Nanobody variants against a Thermoproteus RNA polymerase

The target is DNA-directed RNA polymerase from Thermoproteus, possibly a single domain of it: MQFKEKVEDIRNLEGSLKRILLSGDAEADLEIPLDLLNLNMNKNDVIIINIDKNKDENYKNKYDIYMWGILYSKNNNISYISIGGLIFKIKIDLLYNVGDKLYIGIKFSS

The starting nanobody, numbered sequentially rather than by an antibody scheme: QVQLQESGGGLVAAGGSLRLSCAASGNNVKFGTMGWYRQAPGKERELVASINYRGITNYADSVKGRFTISRDNAKNTVYLAMASLKPEDTAVYYCAAIDINYLGGPGSDEDDYDYWGQGTQVTVSS

A model of the two together, with the target as the first chain:
């Protein structure tokens, strides 16, 4: 599934972690260690998020960020993915099963 | 160019202990997940332990309770403390790391690792 998103806000969490608020095809909320990443993300950036059950073997050439985690909960049309303890929340039913391993690619639109 | 360098391997008696270290050269590279793999003669390379940048660990069942992975983010270094060593632990131990932009949970596959060391021999005598 592919989502076109705008970075609405970047909020500090503890340490190097940021909470990235996204709007567009679905409202979403992403925790990542933004200050540690080899990239720049700013408010109003447009990003493409790809979510798939199958790993993209060419991910290093396609995406600026590539993550994998577990779909651990779905409530009221909201899906929750844990990426090694980081939470990705998206306000859509992703049509996967709780317990599924999911792959998340992020590409910046410039 | 990033290179990983293992140290601390050697010959040790069964029941003994070793501490492996792995340091990255090439500066300005940050790692999401670092790990240790091992390969015994005639066997496929297997995961021993992994640790992500937040300190979340994963261990092979065969080493749980005996091995401890840790990392020092300031030194860009990962360690493997090995205790209660057995002859079955004899292998070449490889350090591996994933770029910080490729963030994984505990289920990272071997082919997700971007960087590999040359390996260090661990030999456990009976």
């Amino acid at each position: 599934m592919q989502f076109k998103e705008k970075v609405e806000d970047i909020r500090n969490l503890e340490g190097s972690l940021k909470r990235i608020l996204l709007s567009g095809d679905a409202e979403a909320d992403l925790e990542i260690p933004l200050d540690l990443l080899n990239l720049n993300m700013n408010k109003n950036d447009v990003i493409i998020i790809n979510i798939d059950k199958n790993k993209d073997e060419n991910y290093k050439n396609k995406y600026d960020i590539y993550m994998w985690g577990i779909l651990y909960s779905k409530n009221n049309n909201i899906s929750y993915i844990s990426i090694g303890g980081l939470i990705f929340k998206i306000k859509i039913d992703l049509l996967y099963n709780v317990g599924d391993k999911l792959y998340i690619g992020i590409k910046f639109s410039s | 160019q990033v290179q990983l360098q293992e140290s601390g391997g050697g010959l040790v008696a069964a029941g003994g202990s070793l501490r492996l270290s792995c340091a990255a050269s090439g500066n300005n590279v940050k790692f999401g997940t670092m790990g240790w793999y091992r390969q015994a003669p005639g066997k496929e390379r297997e995961l021993v332990a992994s640790i992500n940048y937040r300190g979340i660990t994963n261990y092979a069942d065969s080493v749980k309770g005996r091995f401890t992975i840790s990392r020092d983010n300031a030194k860009n270094t990962v360690y493997l403390a090995m205790a209660s060593l057995k002859p079955e632990d004899t292998a070449v131990y490889y350090c591996a790391a994933i770029d910080i932009n490729y963030l994984g949970g505990p289920g990272s596959d071997e082919d997700d690792y971007d960087y590999w060391g040359q390996g260090t021999q661990v030999t456990v005598s009976s």

All structures and binding effects here are computed, not measured, and the predictions may be mistaken.

1. What does P106→R/D109→E do in the binder's CDR3? The variant is predicted to bind worse than the starting design. E109 forms a salt bridge with target K55, which the shorter aspartate only brushed. However, R106 loses the proline's light touch on target G84, and binder R54 leaves target L86. Giving up proline may loosen the loop at a cost the salt bridge cannot repay.

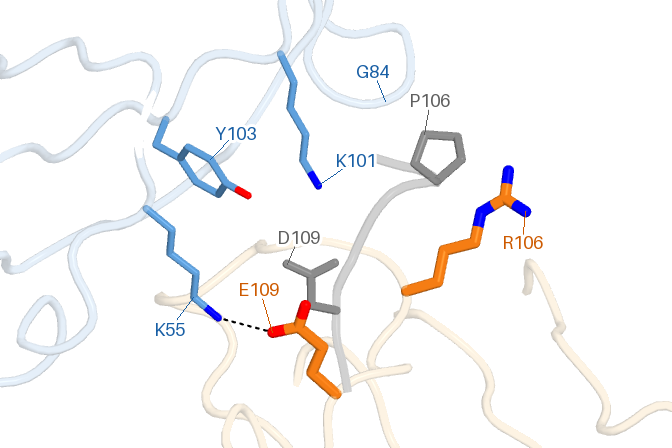
P106→R/D109→E near target K55, G84, K101 and Y103, with old side chains gray, new ones orange and target residues blue. Only one of the repeated predictions is pictured each time, with dashes for its possible hydrogen bonds; only those that persist from model to model count as bonds in the text.

2. How does Y53→D/D112→L fare, in CDR2 and CDR3? It is expected to be a much weaker binder, and its placement on the target is uncertain. In the incumbent, the best design so far, binder Y53 rests against target P33. Binder D112 pairs with target K55, hydrogen-bonds to Y59 and lies against W68. Putting a charge at a nonpolar contact and removing one from a salt bridge could each be costly.

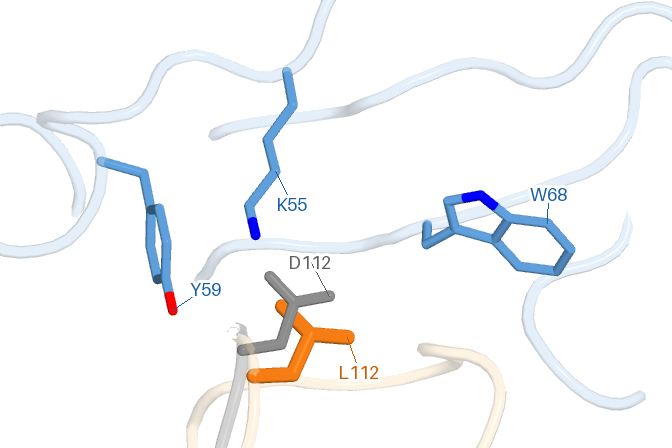
D112→L with target K55, Y59 and W68.

3. What comes of N58→D/D109→P, in CDR2 and CDR3? This variant is predicted to bind better and becomes the incumbent. Binder position 58 has no lasting contact with either residue, and P109 only grazes target K101. Binder Y102 gains target M67 but leaves K60, while binder N101 loses contacts with target L37 and N38. The contacts do not explain the gain, though proline may stiffen CDR3 in a useful shape.

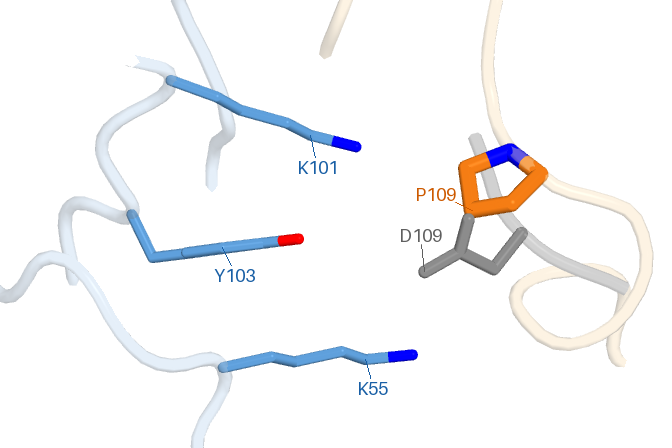
D109→P with target K55, K101 and Y103.

4. Does G104→N/S108→V in CDR3 make a difference? The variant is predicted to bind about as well, so the incumbent stays. N104 hydrogen-bonds to the backbone of target W68, which glycine only skimmed, but valine lacks the hydroxyl that bonded S108 to W68. Binder D99 and N101 gain bonds to target N38, while binder Y102 and L103 lose contacts with target W68. Gains and losses appear to cancel.

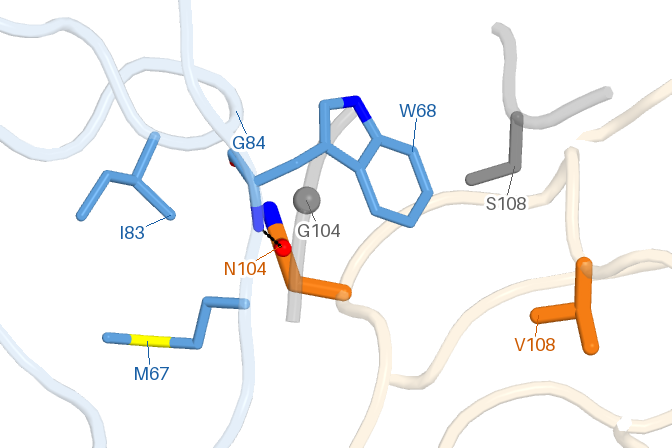
G104→N/S108→V with target M67, W68, I83 and G84.

5. What happens with N52→H/G105→L, in CDR2 and CDR3? A weaker binder is expected. L105 fills space against target W68 and G84, where glycine made only slight contact. H52 loses the asparagine's light touch on G84, and binder Y102 comes away from target M67 and W68. The added bulk may displace the loop from better contacts, although the histidine could also be responsible.

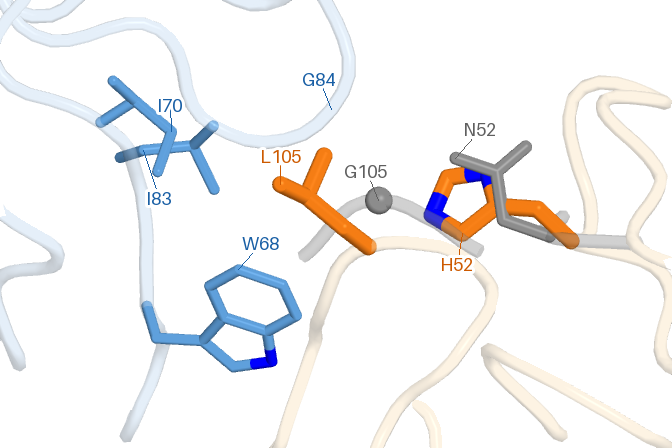
N52→H/G105→L with target W68, I70, I83 and G84.

6. What about charges at those positions, N52→K/G105→D? The variant is predicted to bind worse. D105 hydrogen-bonds to target W68 and forms a salt bridge with target K101, while K52 finds no stable partner. The binder shifts, gaining bonds to target N38, but its Y53, R54 and Y102 lose target P33, L86 and M67 respectively. The new polar contacts seem a poor exchange for that nonpolar packing.

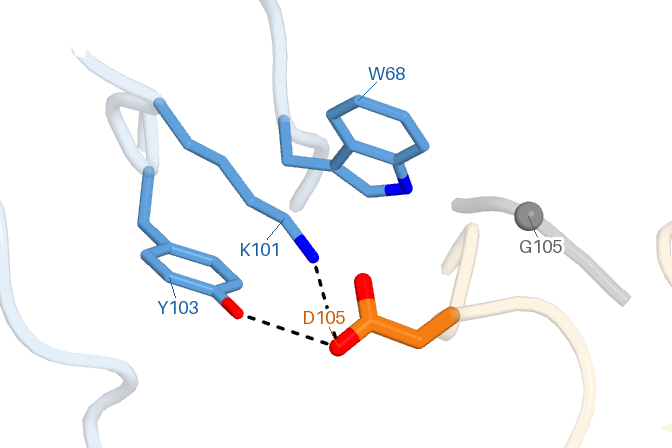
G105→D with target W68, K101 and Y103, the old binder overlaid on the new pose.

7. How does CDR3 respond to N101→Y/Y102→I? The variant is predicted to bind far worse, with no reliable docking position. In the incumbent, binder N101 hydrogen-bonds to the backbone of target D64 and pairs main chain to main chain with Y66. Binder Y102 lies among target Y59, Y66, M67 and W68. Tyrosine may be too bulky for the first role, and isoleucine cannot offer a broad ring for the second.

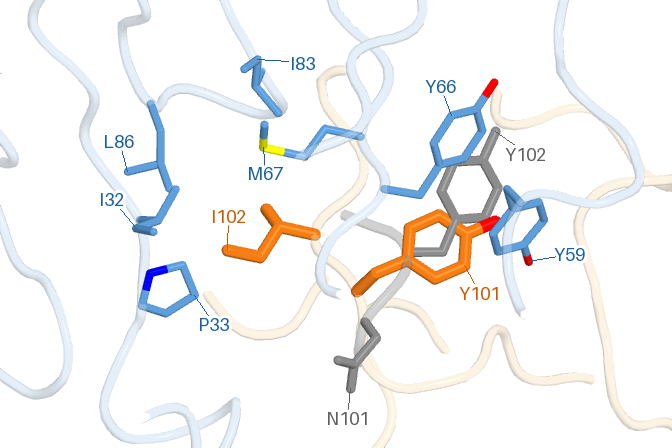
N101→Y/Y102→I laid onto the earlier design's pose, with target P33, Y59, Y66, M67 and L86.

8. What is the effect of Y102→R/D114→E in CDR3? This is expected to be a weaker binder. Of the target residues around the tyrosine, R102 keeps only Y59. E114 retains the negative charge but merely brushes target K60, losing the aspartate's salt bridge. The aromatic patch probably prefers a ring, and the salt bridge may depend on side-chain length as well as charge.

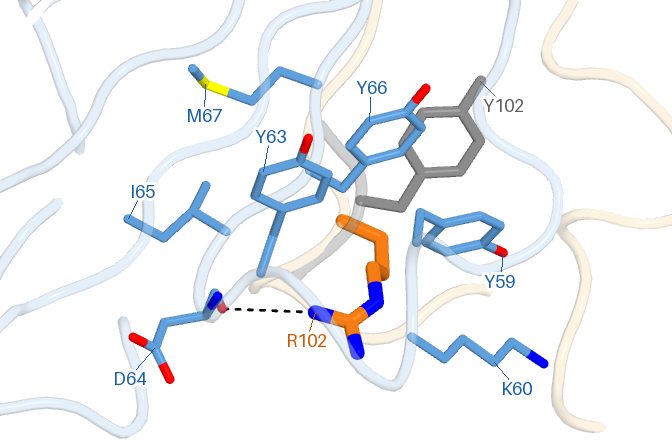
Y102→R with target Y59, K60, Y66 and M67.

9. Where does K30→E/G104→S lead, in CDR1 and CDR3? It is predicted to bind worse. Binder K30 lies against target L36, presumably through its long hydrocarbon stem, and the shorter glutamate hardly reaches. S104 adds a hydrogen bond and closer contact with target W68. The loss at L36 may outweigh this, or the loop may prefer the backbone freedom of glycine.

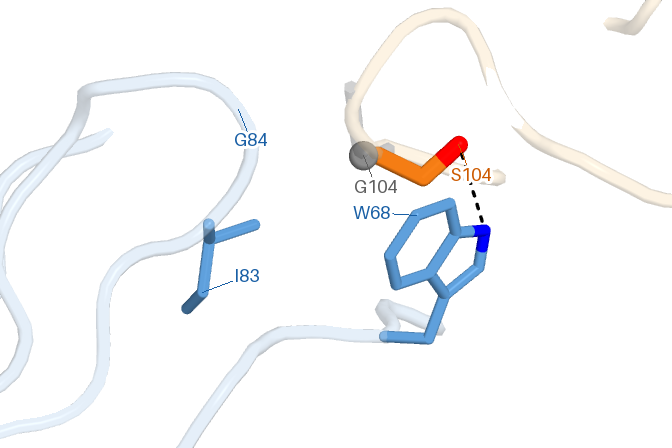
G104→S with target W68, I83 and G84.

10. What does R54→S/Y102→E do, in CDR2 and CDR3? A much weaker binder is expected, and no trustworthy pose emerges. Serine is probably too short to replace binder R54 against target L86. Glutamate puts a charge where binder Y102 meets the largely nonpolar surface of target Y59, Y66, M67 and W68. The variant plausibly undermines both patches at once.

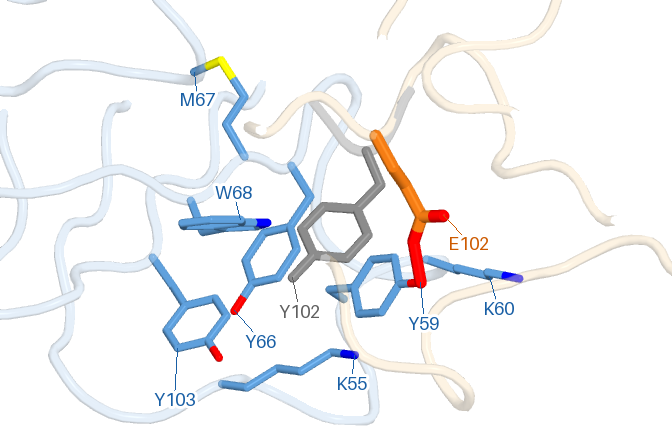
Y102→E with target K55, Y59, Y66, M67 and W68.

11. How does Y53→W/L103→V turn out, in CDR2 and CDR3? The variant is predicted to bind worse. W53 keeps the tyrosine's contacts with target P33 and L36 and adds L17. V103 loses the leucine's hold on target P33 and M67 and its backbone bond to W68, keeping only the one to Y66. Binder Y102 also leaves M67 and W68. Valine is probably too short to seat this stretch of CDR3.

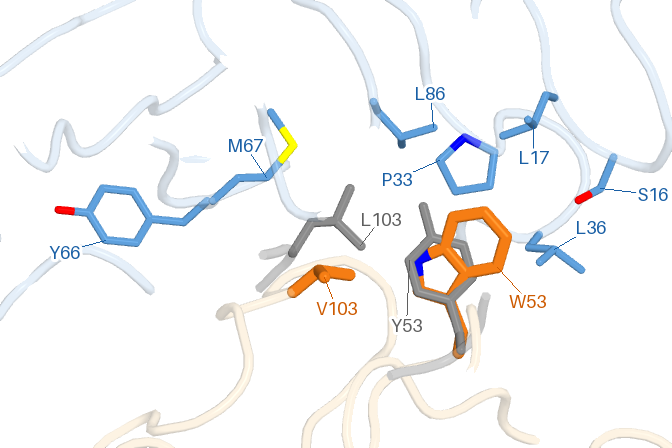
Y53→W/L103→V with target L17, P33, L36, Y66 and M67.

12. What follows from R54→W/G104→I, in CDR2 and CDR3? It is expected to be a weaker binder. W54 meets target P33, whereas arginine met L86. I104 lies against target M67 and bonds to the backbone of W68, going beyond glycine's light contacts. But the pose moves: binder Y53 loses target P33, and binder Y102 loses target Y66 and M67. The larger side chains seem to take over sites their neighbors already filled.

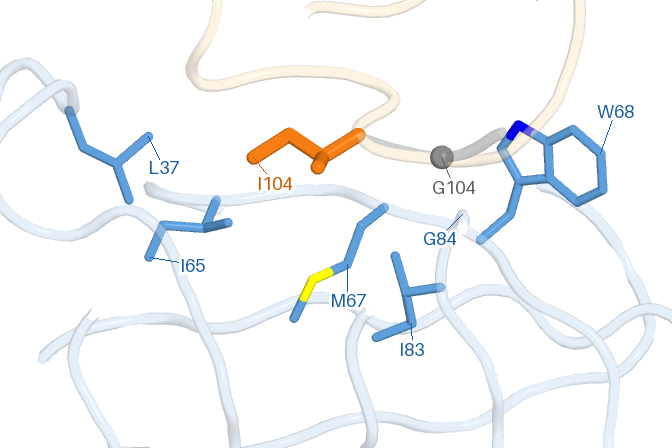
G104→I with target L37, M67, W68, I83 and G84.

13. What does N101→Q/S108→A change in CDR3? The variant is predicted to bind worse. Binder Q101 keeps the main-chain pairing with target Y66, but its longer side chain lies against K60 and bonds to the backbone of Y63 instead of D64. A108 gives up serine's hydrogen bond and only grazes target W68. Asparagine's reach may suit this site better, though either swap could carry the cost.

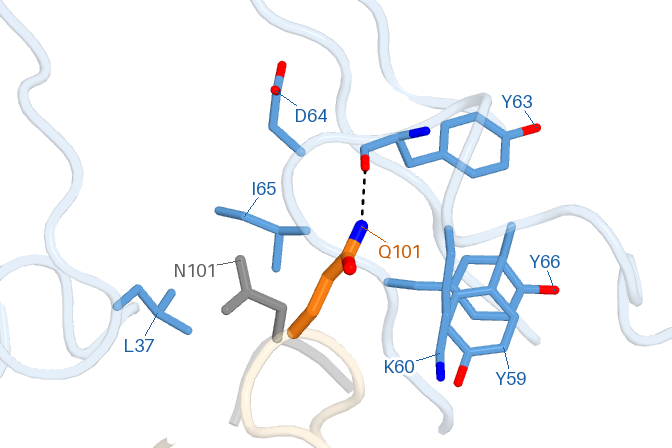
N101→Q with target K60, Y63, D64 and Y66.

14. And I56→L/S108→A, in CDR2 and CDR3? This one is predicted to bind far better and becomes the incumbent. L56 settles against target G84, where isoleucine only skimmed G84 and G85, and binder Y53 gains target L86. A108 again loses the hydrogen bond to target W68, so that bond looks dispensable. Leucine, branching farther from the backbone, may let CDR2 sit closer. The shared alanine also makes Q101 the likelier liability in variant 13.

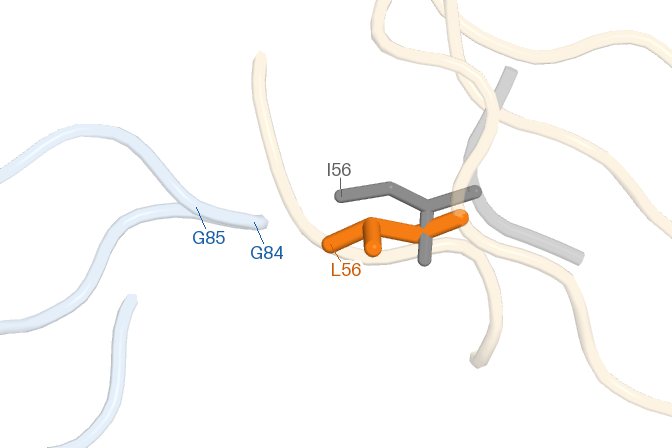
I56→L with target G84 and G85.

15. How does N101→Y/Y102→I fare on this incumbent? It is again expected to be a much weaker binder. Binder Y101 lies against target Y59 and Y66 but loses asparagine's hydrogen bonds to D64 and Y66, and I102 keeps only Y59. Binder K30, N52 and D114 also lose target L36, G84 and K60 respectively. Moving the ring one position along apparently cannot reproduce the original fit.

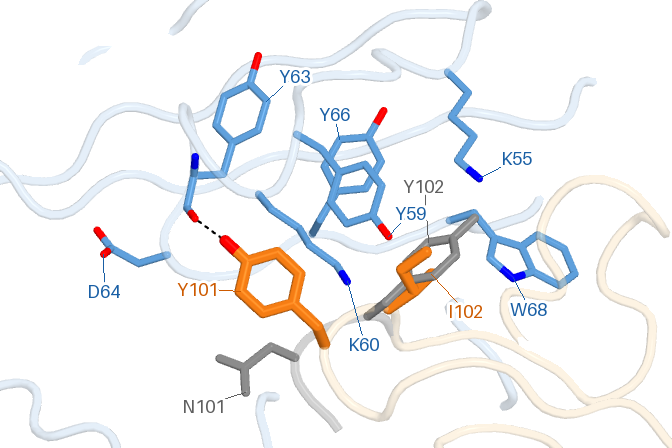
N101→Y/Y102→I with target Y59, K60, D64, Y66 and W68.

16. What results from D99→L/N101→Q in CDR3? The variant is predicted to bind far worse. Binder D99 has no lasting target contact in the incumbent, and leucine only brushes target K60. Binder Q101 again keeps the pairing with target Y66 but loses the bond to D64, and binder Y53 leaves target L86. This adds to the case for asparagine, although D99 may also help shape the loop.

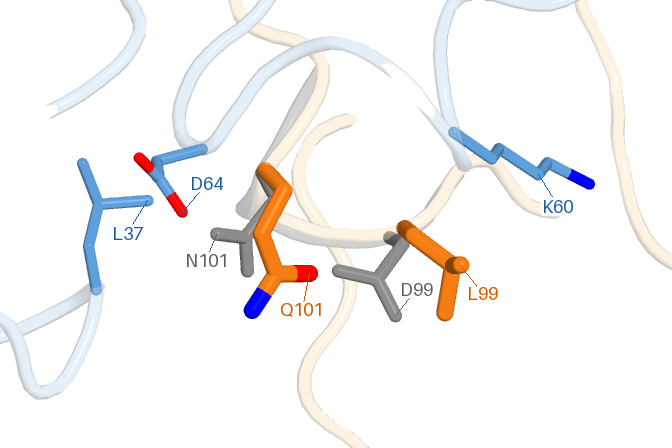
D99→L/N101→Q with target L37, K60 and D64.

17. What does G32→S/R54→L do, in CDR1 and CDR2? It is expected to be a stronger binder and becomes the incumbent. Binder position 32 has no stable contact before or after. L54 keeps arginine's contact with target L86 and adds L17 and G85. Binder Y53 trades target P33 for a hydrogen bond to the backbone of I83, and binder L56 leaves target G84. A compact, uncharged side chain probably suits this leucine-lined patch, though S32 may help indirectly.

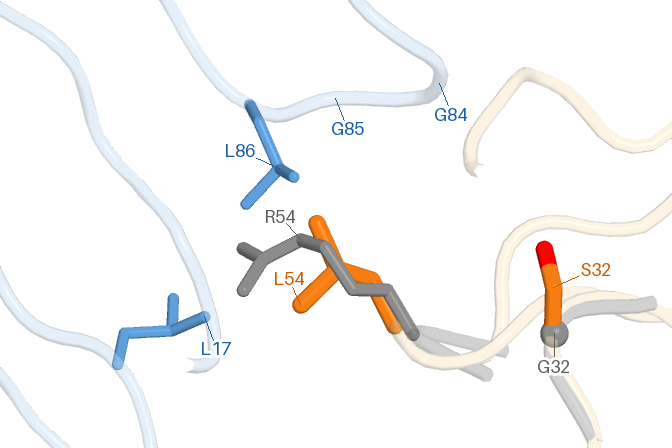
G32→S/R54→L with target L17, G84, G85 and L86.

18. What comes of Y53→T/G105→Q, in CDR2 and CDR3? The variant is predicted to bind much worse. T53 makes no lasting contact, losing tyrosine's bond to target I83 and its packing against L86, probably for lack of reach. Q105 presses against target W68 and G84, which glycine only grazed. As in variants 5 and 6, extra contact at position 105 does not make up for whatever the pair of swaps costs.

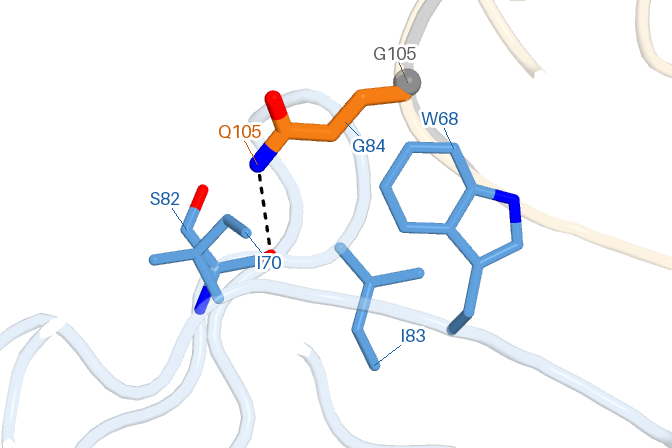
G105→Q with target W68, I70, S82, I83 and G84.

19. How does L54→I/L103→K fare, in CDR2 and CDR3? A far weaker binder is expected. I54 keeps target G85 and L86 but loses L17. K103 retains the backbone bonds to target Y66 and W68 and the contact with M67, but loses P33, while binder Y102 leaves M67. Binder Y53 and L56 gain contacts, evidently too little to compensate. Lysine probably pays a penalty for bringing a charge into nonpolar surroundings.

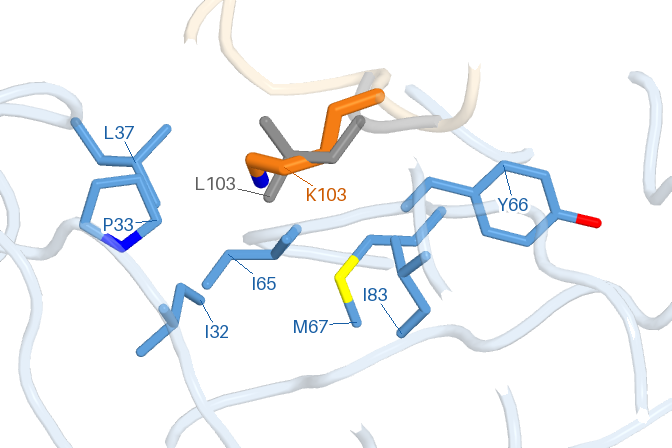
L103→K with target I32, P33, L37, Y66, M67 and I83.

The best design is variant 17, which carries G32→S/R54→L/I56→L/N58→D/S108→A/D109→P. It has a confidently modelled interface and is predicted to bind far better than the start.

Its sequence is: QVQLQESGGGLVAAGGSLRLSCAASGNNVKFSTMGWYRQAPGKERELVASINYLGLTDYADSVKGRFTISRDNAKNTVYLAMASLKPEDTAVYYCAAIDINYLGGPGAPEDDYDYWGQGTQVTVSS

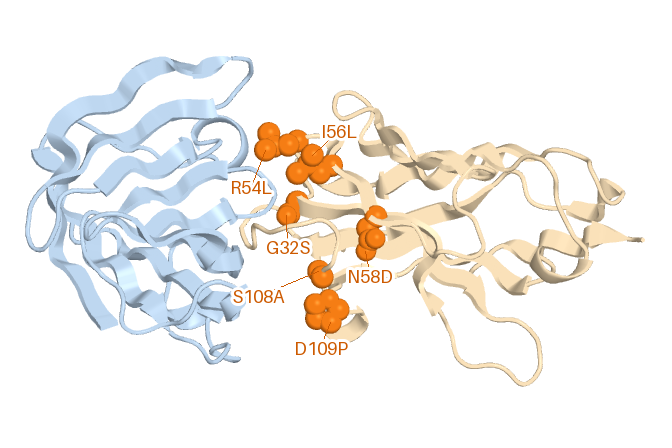
The final complex, with the target pale blue, the binder pale orange and side chains that differ from the start as orange spheres.

What does this target want from a binder? Because the swaps came in pairs, preferences at single positions are inferences. The predictions favor a CDR3 that pairs its backbone with the target strand at Y66 and W68. Along that stretch the binder needs a short amide at 101 to bond to target D64, an aromatic ring at 102 among target Y59, Y66, M67 and W68, and leucine at 103 against target P33 and M67. Every variant that changes one of these is predicted to bind worse.

In CDR2, the predictions favor binder Y53 reaching target I83 and L86, leucine at 54 against target L17, G85 and L86, and binder N52 bonding to the backbone of target G84. Leucine at 56 accompanies the largest predicted gain, although its own contact does not persist. Around this core, binder K30 and I100 cover target L36, binder A108 rests on target W68, and binder D112 and D114 form salt bridges with target K55 and K60.

The predictions argue against charges at binder positions 102 and 103, small side chains at 53, and larger ones at 101. Replacing the binder's glycines at 104 and 105 adds local contacts but never yields a variant predicted to bind better, so a new contact is best judged by what the rest of the interface gives up for it.